# Shaping a nanobody against a Solirubrobacter CAP domain

The target, a CAP domain-containing protein from Solirubrobacter: MTSALLLSLALVDPTVAAVNAERARHRLAPFVQHEVLERSSERFAQRLVRTGRFAHDTRIRVPAGRFTRLGEALAQGEGLSPAAAVRAWMDSPPHRKLLLSTRFTQAGAGAAGSTVRVLHLASAA

The starting nanobody: DVQLVESGGGLVQPGGSLRLSCAASGDNIRFYDMGWYRQAPGKQRELVATITDGGSTNYADSVKGRFTISRDNAKNTVYLQMNSLRPEDTAVYYCNAILRPSKTAMVSYWGQGTLVTVSS

Predicted structure:
């Protein structure tokens, strides 16, 4: 049980890690990676590539209503690295507000097609 | 930041009516797309109705013609009028508010829910 938790922490998603590095530069606590958000962001990233429609869905799709606040940031670019996604988000005021939020505490991220990265943020009830 | 509190749920007989309210605080809902979702026991949360900041509405097929979503921005409140209720409408109903500052940044908020039971 404890080994699975330690392995989960050691396997932090590269995008979440890059976001948390940026948060550390701003003296903010890291987002805690959450498997539900990881799955939701990965599924959405895959859908964005499959459909070619780079925009928010009409609703956020997450299993079960554990979260009272949800955030979503999307990034697109050829060969899009985690650092490049964070840079793009930080250069955009609404995305910067999400990345530097003190109201979100949990995150997950997904990537697809080397061109899309999705960040999902949440706070528990 | 928005807090949402639903009210108006209760027990009602099939064919009856209820009106749900969602009172918002912390921000003005005129900038938000608003919605109602519901979750029946053992099921996933599903969309019921939405109303954009411009007033355009959309409904799940299962409720069209029976339910009406409306907003009163002056009272910072959203409503769901539910008519011709059926046992399959039994669920916890959740209010949702969505702010989209751009096509690629979004925040959404959820209330705690209000229980609607349709039973004879």
């Amino acid at each position: 049980m404890t080994s699975a938790l330690l392995l989960s922490l050691a396997l932090v998603d590269p995008t979440v890690a890059a976001v948390n590095a940026e948060r550390a530069r701003h003296r903010l606590a890291p987002f805690v990676q959450h498997e539900v958000l990881e799955r939701s962001s990965e599924r959405f990233a895959q859908r964005l590539v499959r459909t070619g429609r780079f925009a928010h869905d009409t609703r956020i799709r997450v299993p079960a209503g554990r979260f009272t606040r949800l955030g979503e940031a999307l990034a697109q670019g050829e060969g899009l690295s985690p650092a490049a996604a964070v840079r793009a988000w930080m250069d955009s005021p609404p995305h910067r507000k999400l990345l530097l939020s003190t109201r979100f505490t949990q995150a997950g991220a997904g990537a697809a097609g080397s061109t899309v990265r999705v960040l999902h943020l949440a706070s528990a009830a | 930041d928005v807090q949402l509190v639903e009210s108006g749920g209760g027990l009602v007989q099939p064919g009856g009516s209820l009106r749900l309210s969602c009172a918002a605080s912390g921000d003005n809902i005129r900038f938000y797309d608003m919605g109602w979702y519901r979750q029946a026991p053992g099921k996933q949360r599903e969309l019921v109705a939405t109303i954009t900041d411009g007033g355009s509405t959309n409904y799940a097929d299962s409720v069209k013609g029976r339910f009406t979503i409306s907003r009163d921005n002056a009272k910072n409140t959203v409503y769901l009028q539910m008519n011709s209720l059926r046992p399959e409408d039994t669920a916890v109903y959740y209010c949702n508010a969505i702010l989209r500052p751009s096509k690629t940044a979004m925040v959404s908020y959820w209330g705690q829910g209000t229980l609607v039971t349709v039973s004879s």

The binder's CDR3 loop runs along a target strand, making backbone hydrogen bonds with Leu70, Glu72 and Leu74. Nearby lie a target loop carrying Phe54, His56, Thr58 and Ile60, and a helix carrying Pro94, His95 and Leu98. Numbering is sequential along each chain, not by an antibody scheme. All structures and binding outcomes here are predictions, untested by experiment.

## CDR3 along the target strand

Weaker or stronger: the binder with A105Q+S108M+Y109W? At the start, Ala105 touches target His56, Pro94 and His95, Ser108 bonds to target Leu70, and Tyr109 rests on target Arg69.

Weaker, by prediction. The binder sits differently, with Gln105 reaching target Ala88, Met108 pairing with target Glu72, and Trp109 meeting target Lys97, Leu98 and Phe104. The three larger side chains may not fit the original arrangement together.

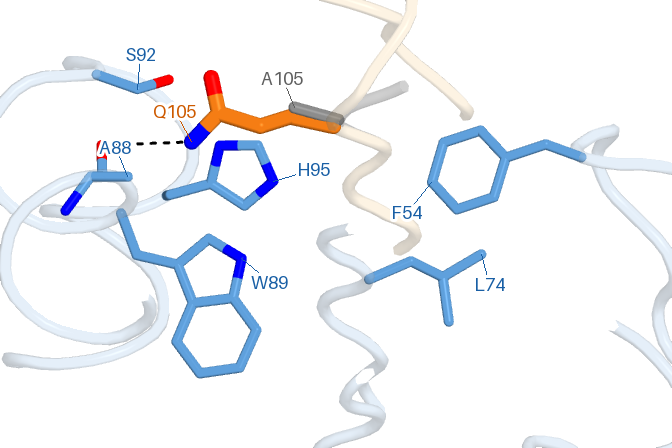
A105Q near target Ala88 and His95, with the old binder overlaid on the new pose, the old side chain gray, the new one orange and target residues blue. These views use one predicted model apiece and draw its polar contacts as dashes; the text follows the consensus of the predictions, so the two can differ.

Binder Met106 lies against target His56, Ile60 and Glu72. Where does M106W stand relative to the running best, still the starting design?

Far behind in predicted binding. The pose shifts, Trp106 pairs with target Leu74 instead of Glu72, and binder Ala105 leaves target Pro94. The indole is probably too bulky for methionine's place.

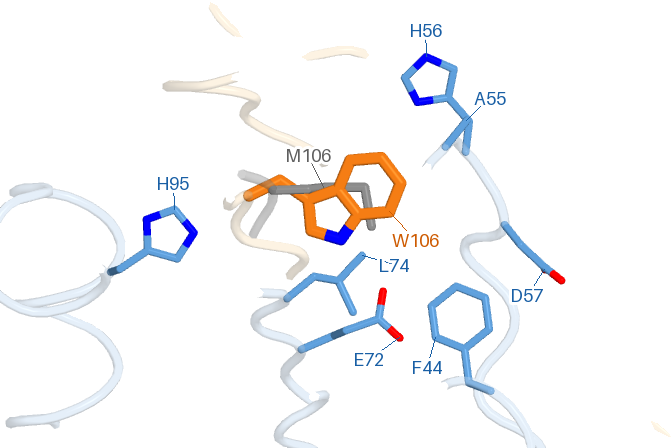
M106W near target His56, Glu72 and Leu74, with the old binder overlaid on the new pose.

Does S102P+V107L+S108T compromise binding? Binder Ser102 and Val107 only graze the target, while Ser108 makes its backbone bond with target Leu70.

Yes, severely in the prediction. No reliable pose emerges, so contacts cannot explain the loss. Proline may restrict the loop, but its effect is not isolated.

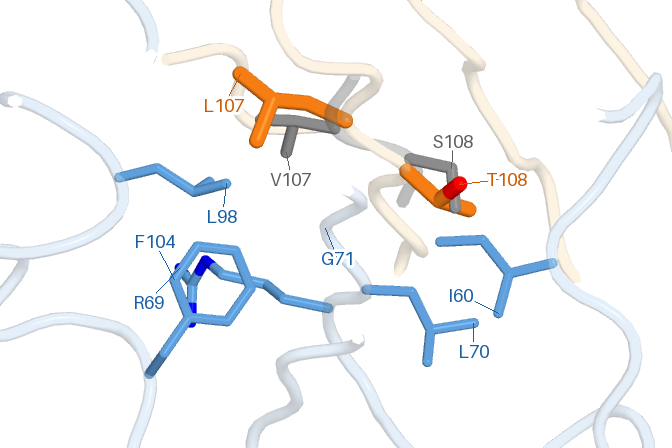
V107L and S108T near target Ile60, Leu70, Leu98 and Phe104.

Would I98L+T104R+S108R+Y109I loosen the binder's hold? Its Thr104 nestles against target Phe54 and Leu74 and hydrogen-bonds to His95. Ile98 brushes target Thr58, while Ser108 and Tyr109 meet target Leu70 and Arg69.

Yes, the modelled hold loosens. Arg104 now pairs with target Gln76 and Arg108 with target Glu72, each two residues further along, while Leu98 and Ile109 touch little or nothing. Perhaps the long arginines cannot be housed without this slide.

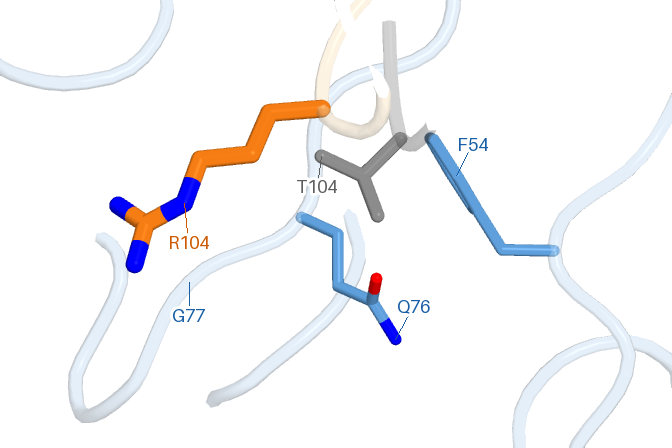
T104R near target Phe54 and Gln76, with the old binder overlaid on the new pose.

Would swapping in I98L+P101I+S102A+M106H improve the design? Binder Ile98 and Ser102 make only glancing contact, Pro101 rests on target Pro94, and Met106 lies against target His56, Ile60 and Glu72.

No, it is a predicted setback. Leu98, Ile101 and Ala102 gain packing on target Thr58, Leu98 and Pro94, respectively, but His106 does not reach target Ile60. Losing methionine's greasy reach may outweigh those gains.

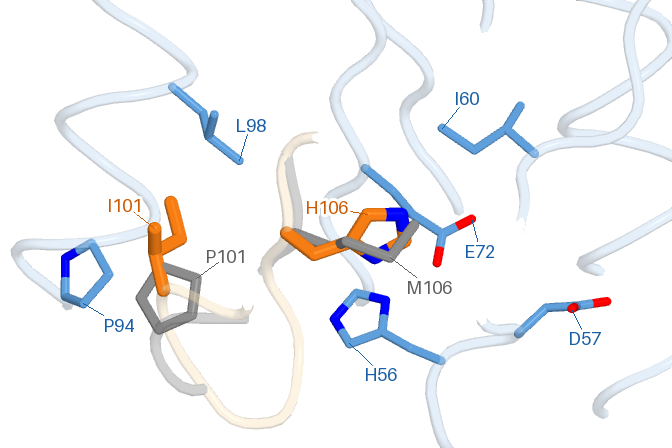
M106H and P101I near target His56, Ile60, Pro94 and Leu98.

What would you expect from I98F+R100S+S102L+A105G? Binder Ile98 and Ser102 skim the surface, Arg100 bonds to the backbone of target Thr58, and Ala105 sits against target Pro94 and His95.

Probably much weaker binding. The mutant cannot be placed with confidence, leaving no contacts to interpret. One possibility is that glycine removes a useful methyl group and makes the loop too flexible.

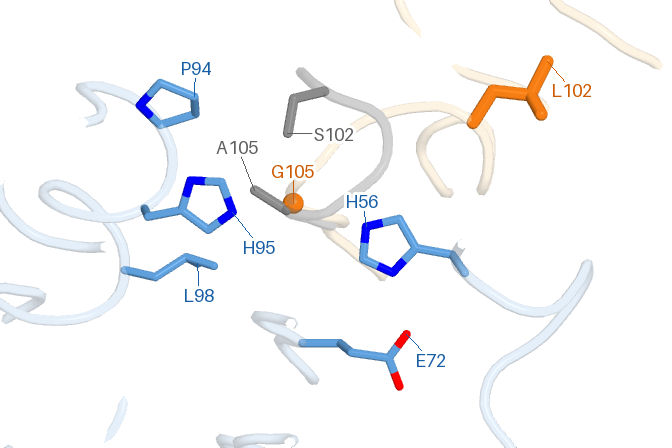
A105G and S102L near target His56, Pro94 and His95, with the mutant overlaid on the earlier pose.

Is the binder weaker or stronger with R100H+S108T+Y109G? The old residues contact target Thr58, Leu70 and Arg69, respectively.

Weaker, as computed. His100 leans on target His56 and Thr108 keeps the backbone bond, but Gly109 scarcely reaches target Arg69. Losing the tyrosine ring plausibly contributes, though the three changes cannot be separated.

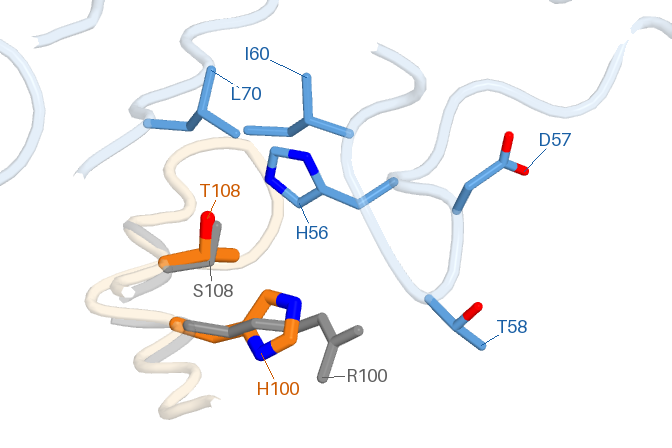
S108T and R100H near target His56, Thr58 and Leu70.

Where does M106Y stand against the running best, whose methionine touches target His56, Ile60 and Glu72?

Far behind, the prediction says. Tyr106 keeps those neighbours and adds a hydrogen bond to the backbone of target Thr58, so the contacts do not explain the drop. Taken with tryptophan and histidine, it suggests that this spot suits a flexible chain better than a ring.

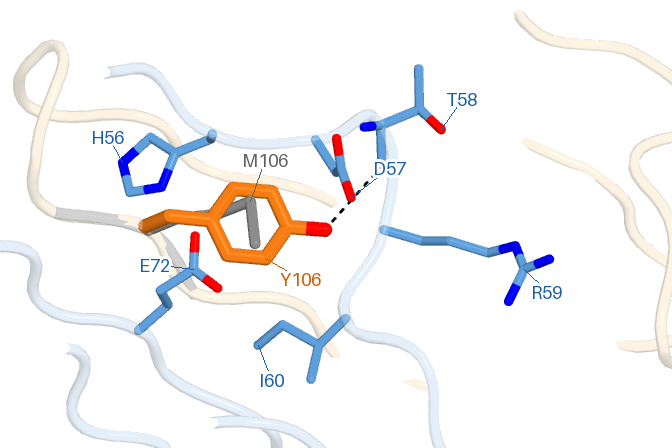
M106Y near target His56, Thr58, Ile60 and Glu72.

## The target's helix and loops, and the binder's other CDRs

Does M34L+P101L+V107I+S108I compromise binding? Binder Met34 has no steady target contact, Pro101 touches target Pro94, Val107 grazes target Leu98 and Phe104, and Ser108 bonds to target Leu70.

No, predicted binding improves, and this mutant becomes the running best. Leu101 extends to target Leu98, Ile107 settles against target Leu98 and Phe104, and Ile108 adds target Thr58 and Ile60 while keeping its backbone bond. Better hydrophobic coverage on both sides of the strand is the likely reason, though no single change can claim it.

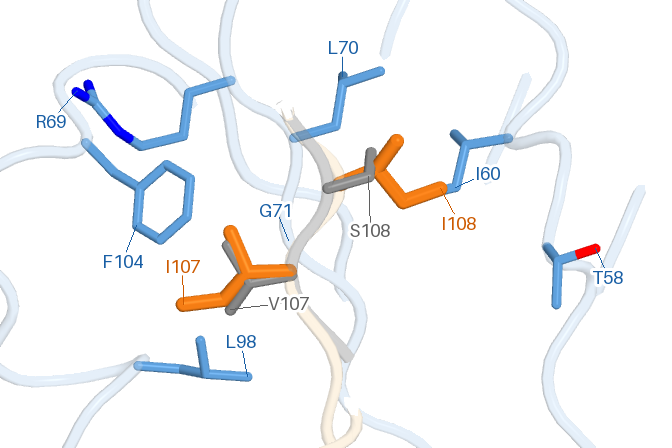
S108I and V107I near target Thr58, Ile60, Leu98 and Phe104.

Would L101E+S102T+T104F weaken this new hold? Binder Leu101 covers target Pro94 and Leu98, Ser102 touches that same proline, and Thr104 hydrogen-bonds to target His95.

Yes, the predicted loss is large. Glu101 forms a salt bridge with target Lys97 but leaves Leu98, Thr102 makes only faint contact, and Phe104 lacks the side-chain bond to target His95. A salt bridge may be poor compensation for that lost packing and bonding.

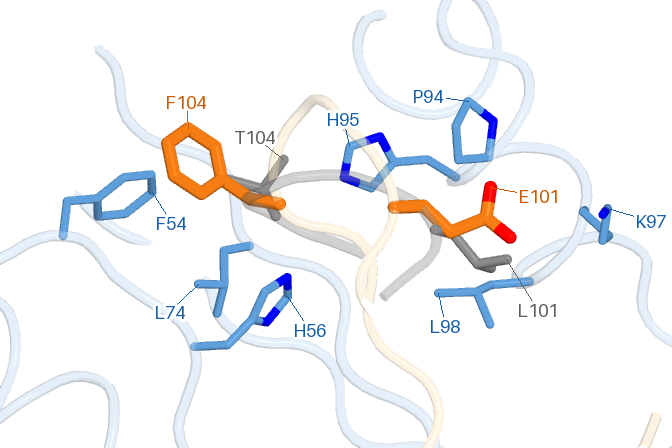
T104F and L101E near target Phe54, His95, Lys97 and Leu98.

Would trading the running best for the T57I mutant help? Binder Thr57, in CDR2, has no lasting contact with the target.

No, it is a lateral move in the prediction, and it is not kept. Ile57 also stays out of the interface, which probably explains the indifference.

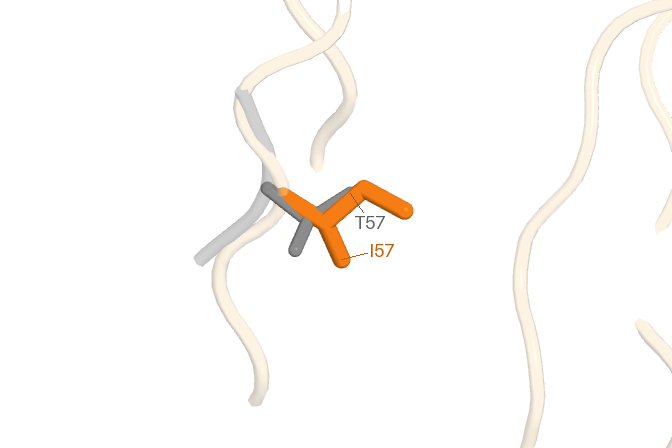
T57I, with no target residue close enough to draw.

What should T104I alone do to binding? Binder Thr104 fits against target Phe54 and Leu74, and its hydroxyl bonds to target His95.

Probably weaken it greatly. Ile104 retains the packing and backbone bonds but cannot make the side-chain hydrogen bond. Both residues branch at the beta carbon, so the comparison points to the hydroxyl, which phenylalanine also lacks, although added bulk may matter too.

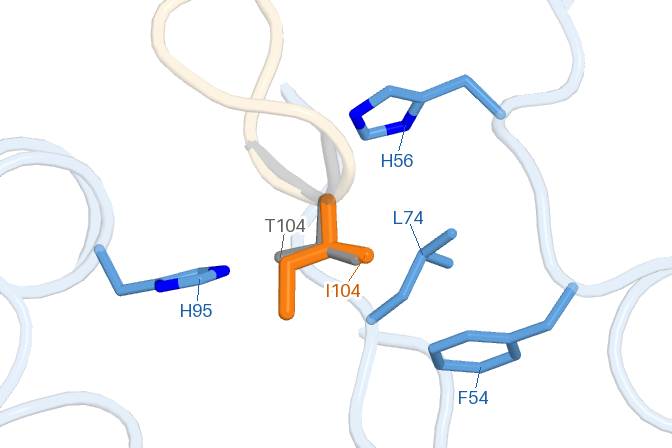
T104I among target Phe54, His56, Leu74 and His95.

Binder Ile107 rests on target Leu98 and Phe104. Weaker or stronger with I107Q?

Weaker, as modelled. Gln107 touches the same pair, but a polar amide is presumably a poor partner for these hydrophobic side chains, since it gives up water without gaining a hydrogen bond to the target.

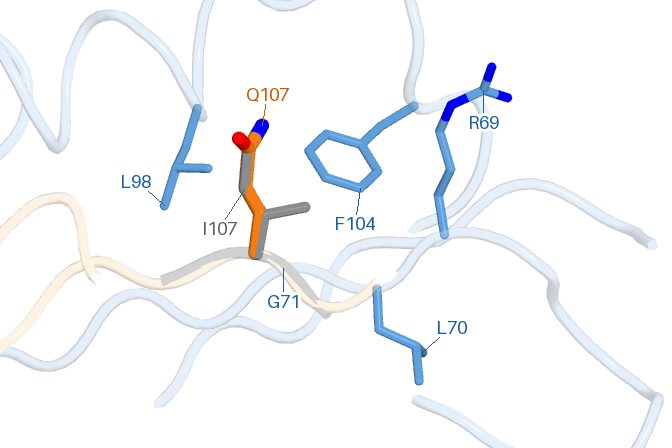
I107Q near target Leu98 and Phe104.

Where does N28S+Y32M+S56R stand? Binder Asn28 and Tyr32 in CDR1, and Ser56 in CDR2, have no steady partners on the target.

Ahead in predicted binding, so all three changes join the running best. The new residues make no steady target contact either, and the interface offers no explanation. An indirect effect on loop shape is conceivable.

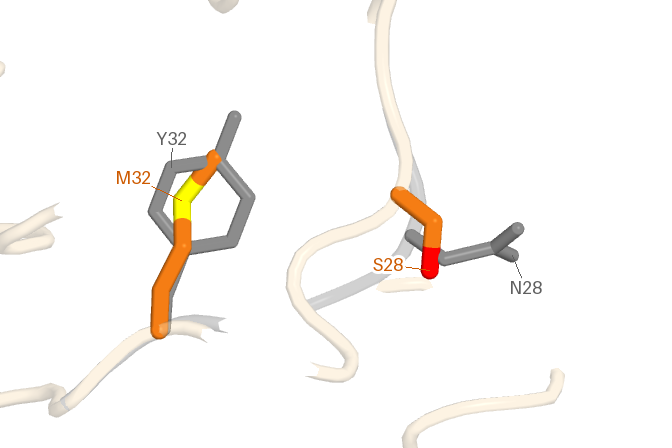
N28S and Y32M, with no target residue close enough to draw.

## The flanks of CDR3

Binder Arg100 by now only brushes target Thr58. Does R100F compromise binding?

No, it is a computed improvement and is carried forward. Phe100 lies against target His56 and Thr58, where a broad nonpolar ring probably packs better than a mobile, charged chain. The earlier His100 also reaches target His56, but its companion changes obscure its effect.

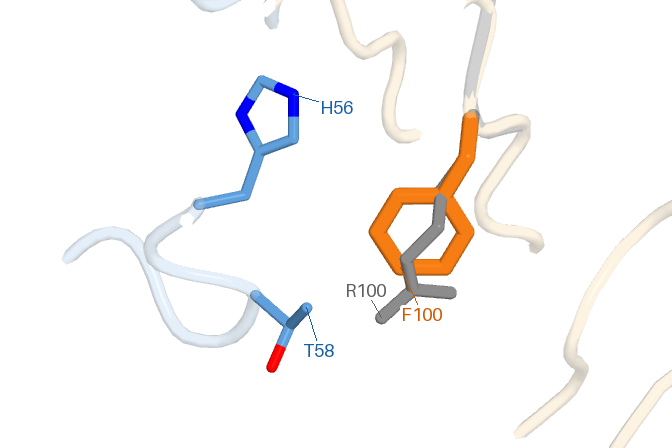
R100F beside target His56 and Thr58.

Would A105P+I107V+I108R+Y109W loosen the hold? Binder Ala105 makes a backbone bond to target His56, Ile107 covers target Leu98 and Phe104, Ile108 covers target Thr58 and Ile60, and Tyr109 meets target Arg69.

Yes, drastically by prediction, and no dependable pose remains to inspect. Proline removes a backbone hydrogen-bond donor, valine shortens a packing side chain, and arginine brings charge to a largely hydrophobic spot. Any of these, or the larger tryptophan, could contribute.

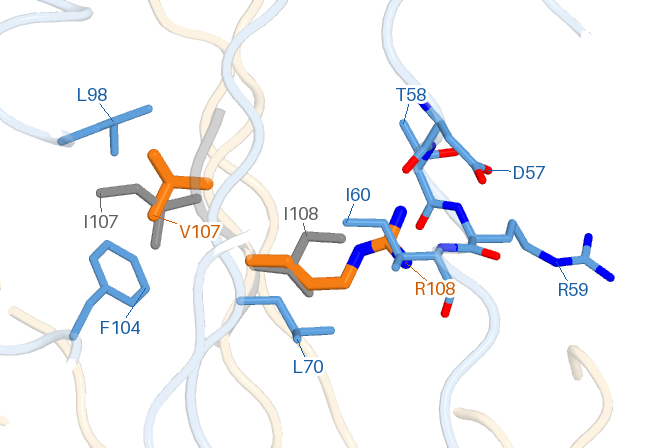
I108R and I107V near target Thr58, Ile60, Leu98 and Phe104, with the mutant overlaid on the earlier pose.

Would swapping in Y109L improve on the running best, whose tyrosine lies against target Arg69?

No, it is a modelled setback. Leu109 still touches that arginine and binder Val2 gains a bond to it, while binder Ser102 loses one to target His56. A flat aromatic ring may suit arginine's planar, charged end better than leucine does.

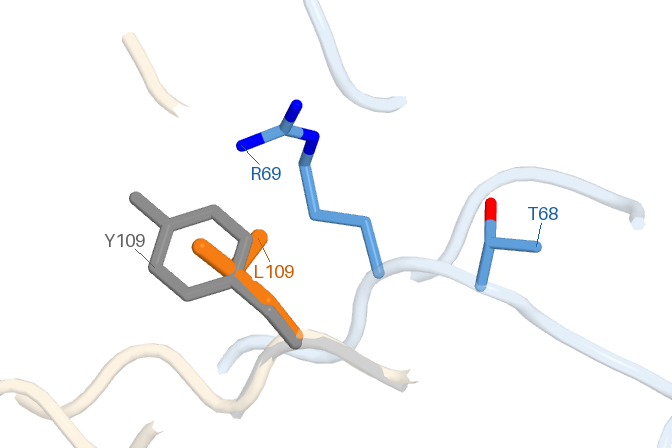
Y109L beside target Thr68 and Arg69.

## The whole interface

The best design carries N28S+Y32M+M34L+S56R+R100F+P101L+V107I+S108I. It is predicted to bind far better than the start, with a confidently modelled interface.

Its sequence: DVQLVESGGGLVQPGGSLRLSCAASGDSIRFMDLGWYRQAPGKQRELVATITDGGRTNYADSVKGRFTISRDNAKNTVYLQMNSLRPEDTAVYYCNAILFLSKTAMIIYWGQGTLVTVSS

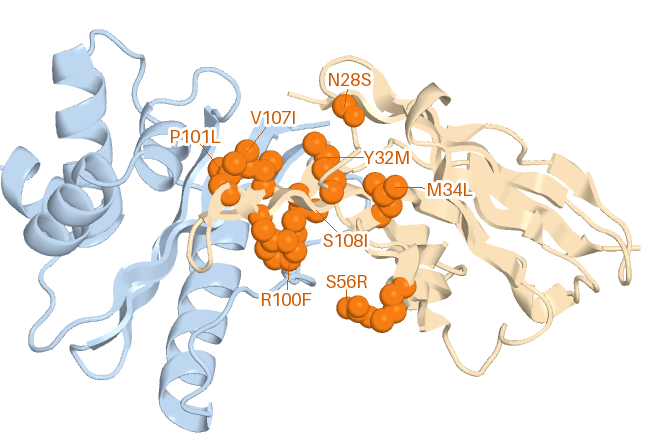
The final complex, with the target pale blue, the binder pale orange and the side chains that differ from the start as orange spheres.

The predictions favor a binder that pairs backbone to backbone with the target strand: binder Thr104, Met106, Ile108 and Trp110 meet target Leu74, Glu72, Leu70 and Thr68, respectively. Within that stretch they prefer threonine at 104, whose hydroxyl reaches target His95, and flexible methionine at 106. Alanine appears suitable at 105, although it is only ever replaced alongside other residues.

Around this core they favor hydrophobic packing: phenylalanine at 100 against target His56 and Thr58, and isoleucine at 107 against target Leu98 and Phe104. Branched aliphatic side chains at 101 and 108 are supported as part of a group. Target Arg69 is met by the binder's aromatic Tyr109 and by its Asp1, which forms salt bridges with both target Arg69 and Arg103.

They disfavor rings at binder position 106, losing the hydroxyl at 104, a polar amide at 107, losing the ring at 109, and bulky combinations that push CDR3 out of register with the strand.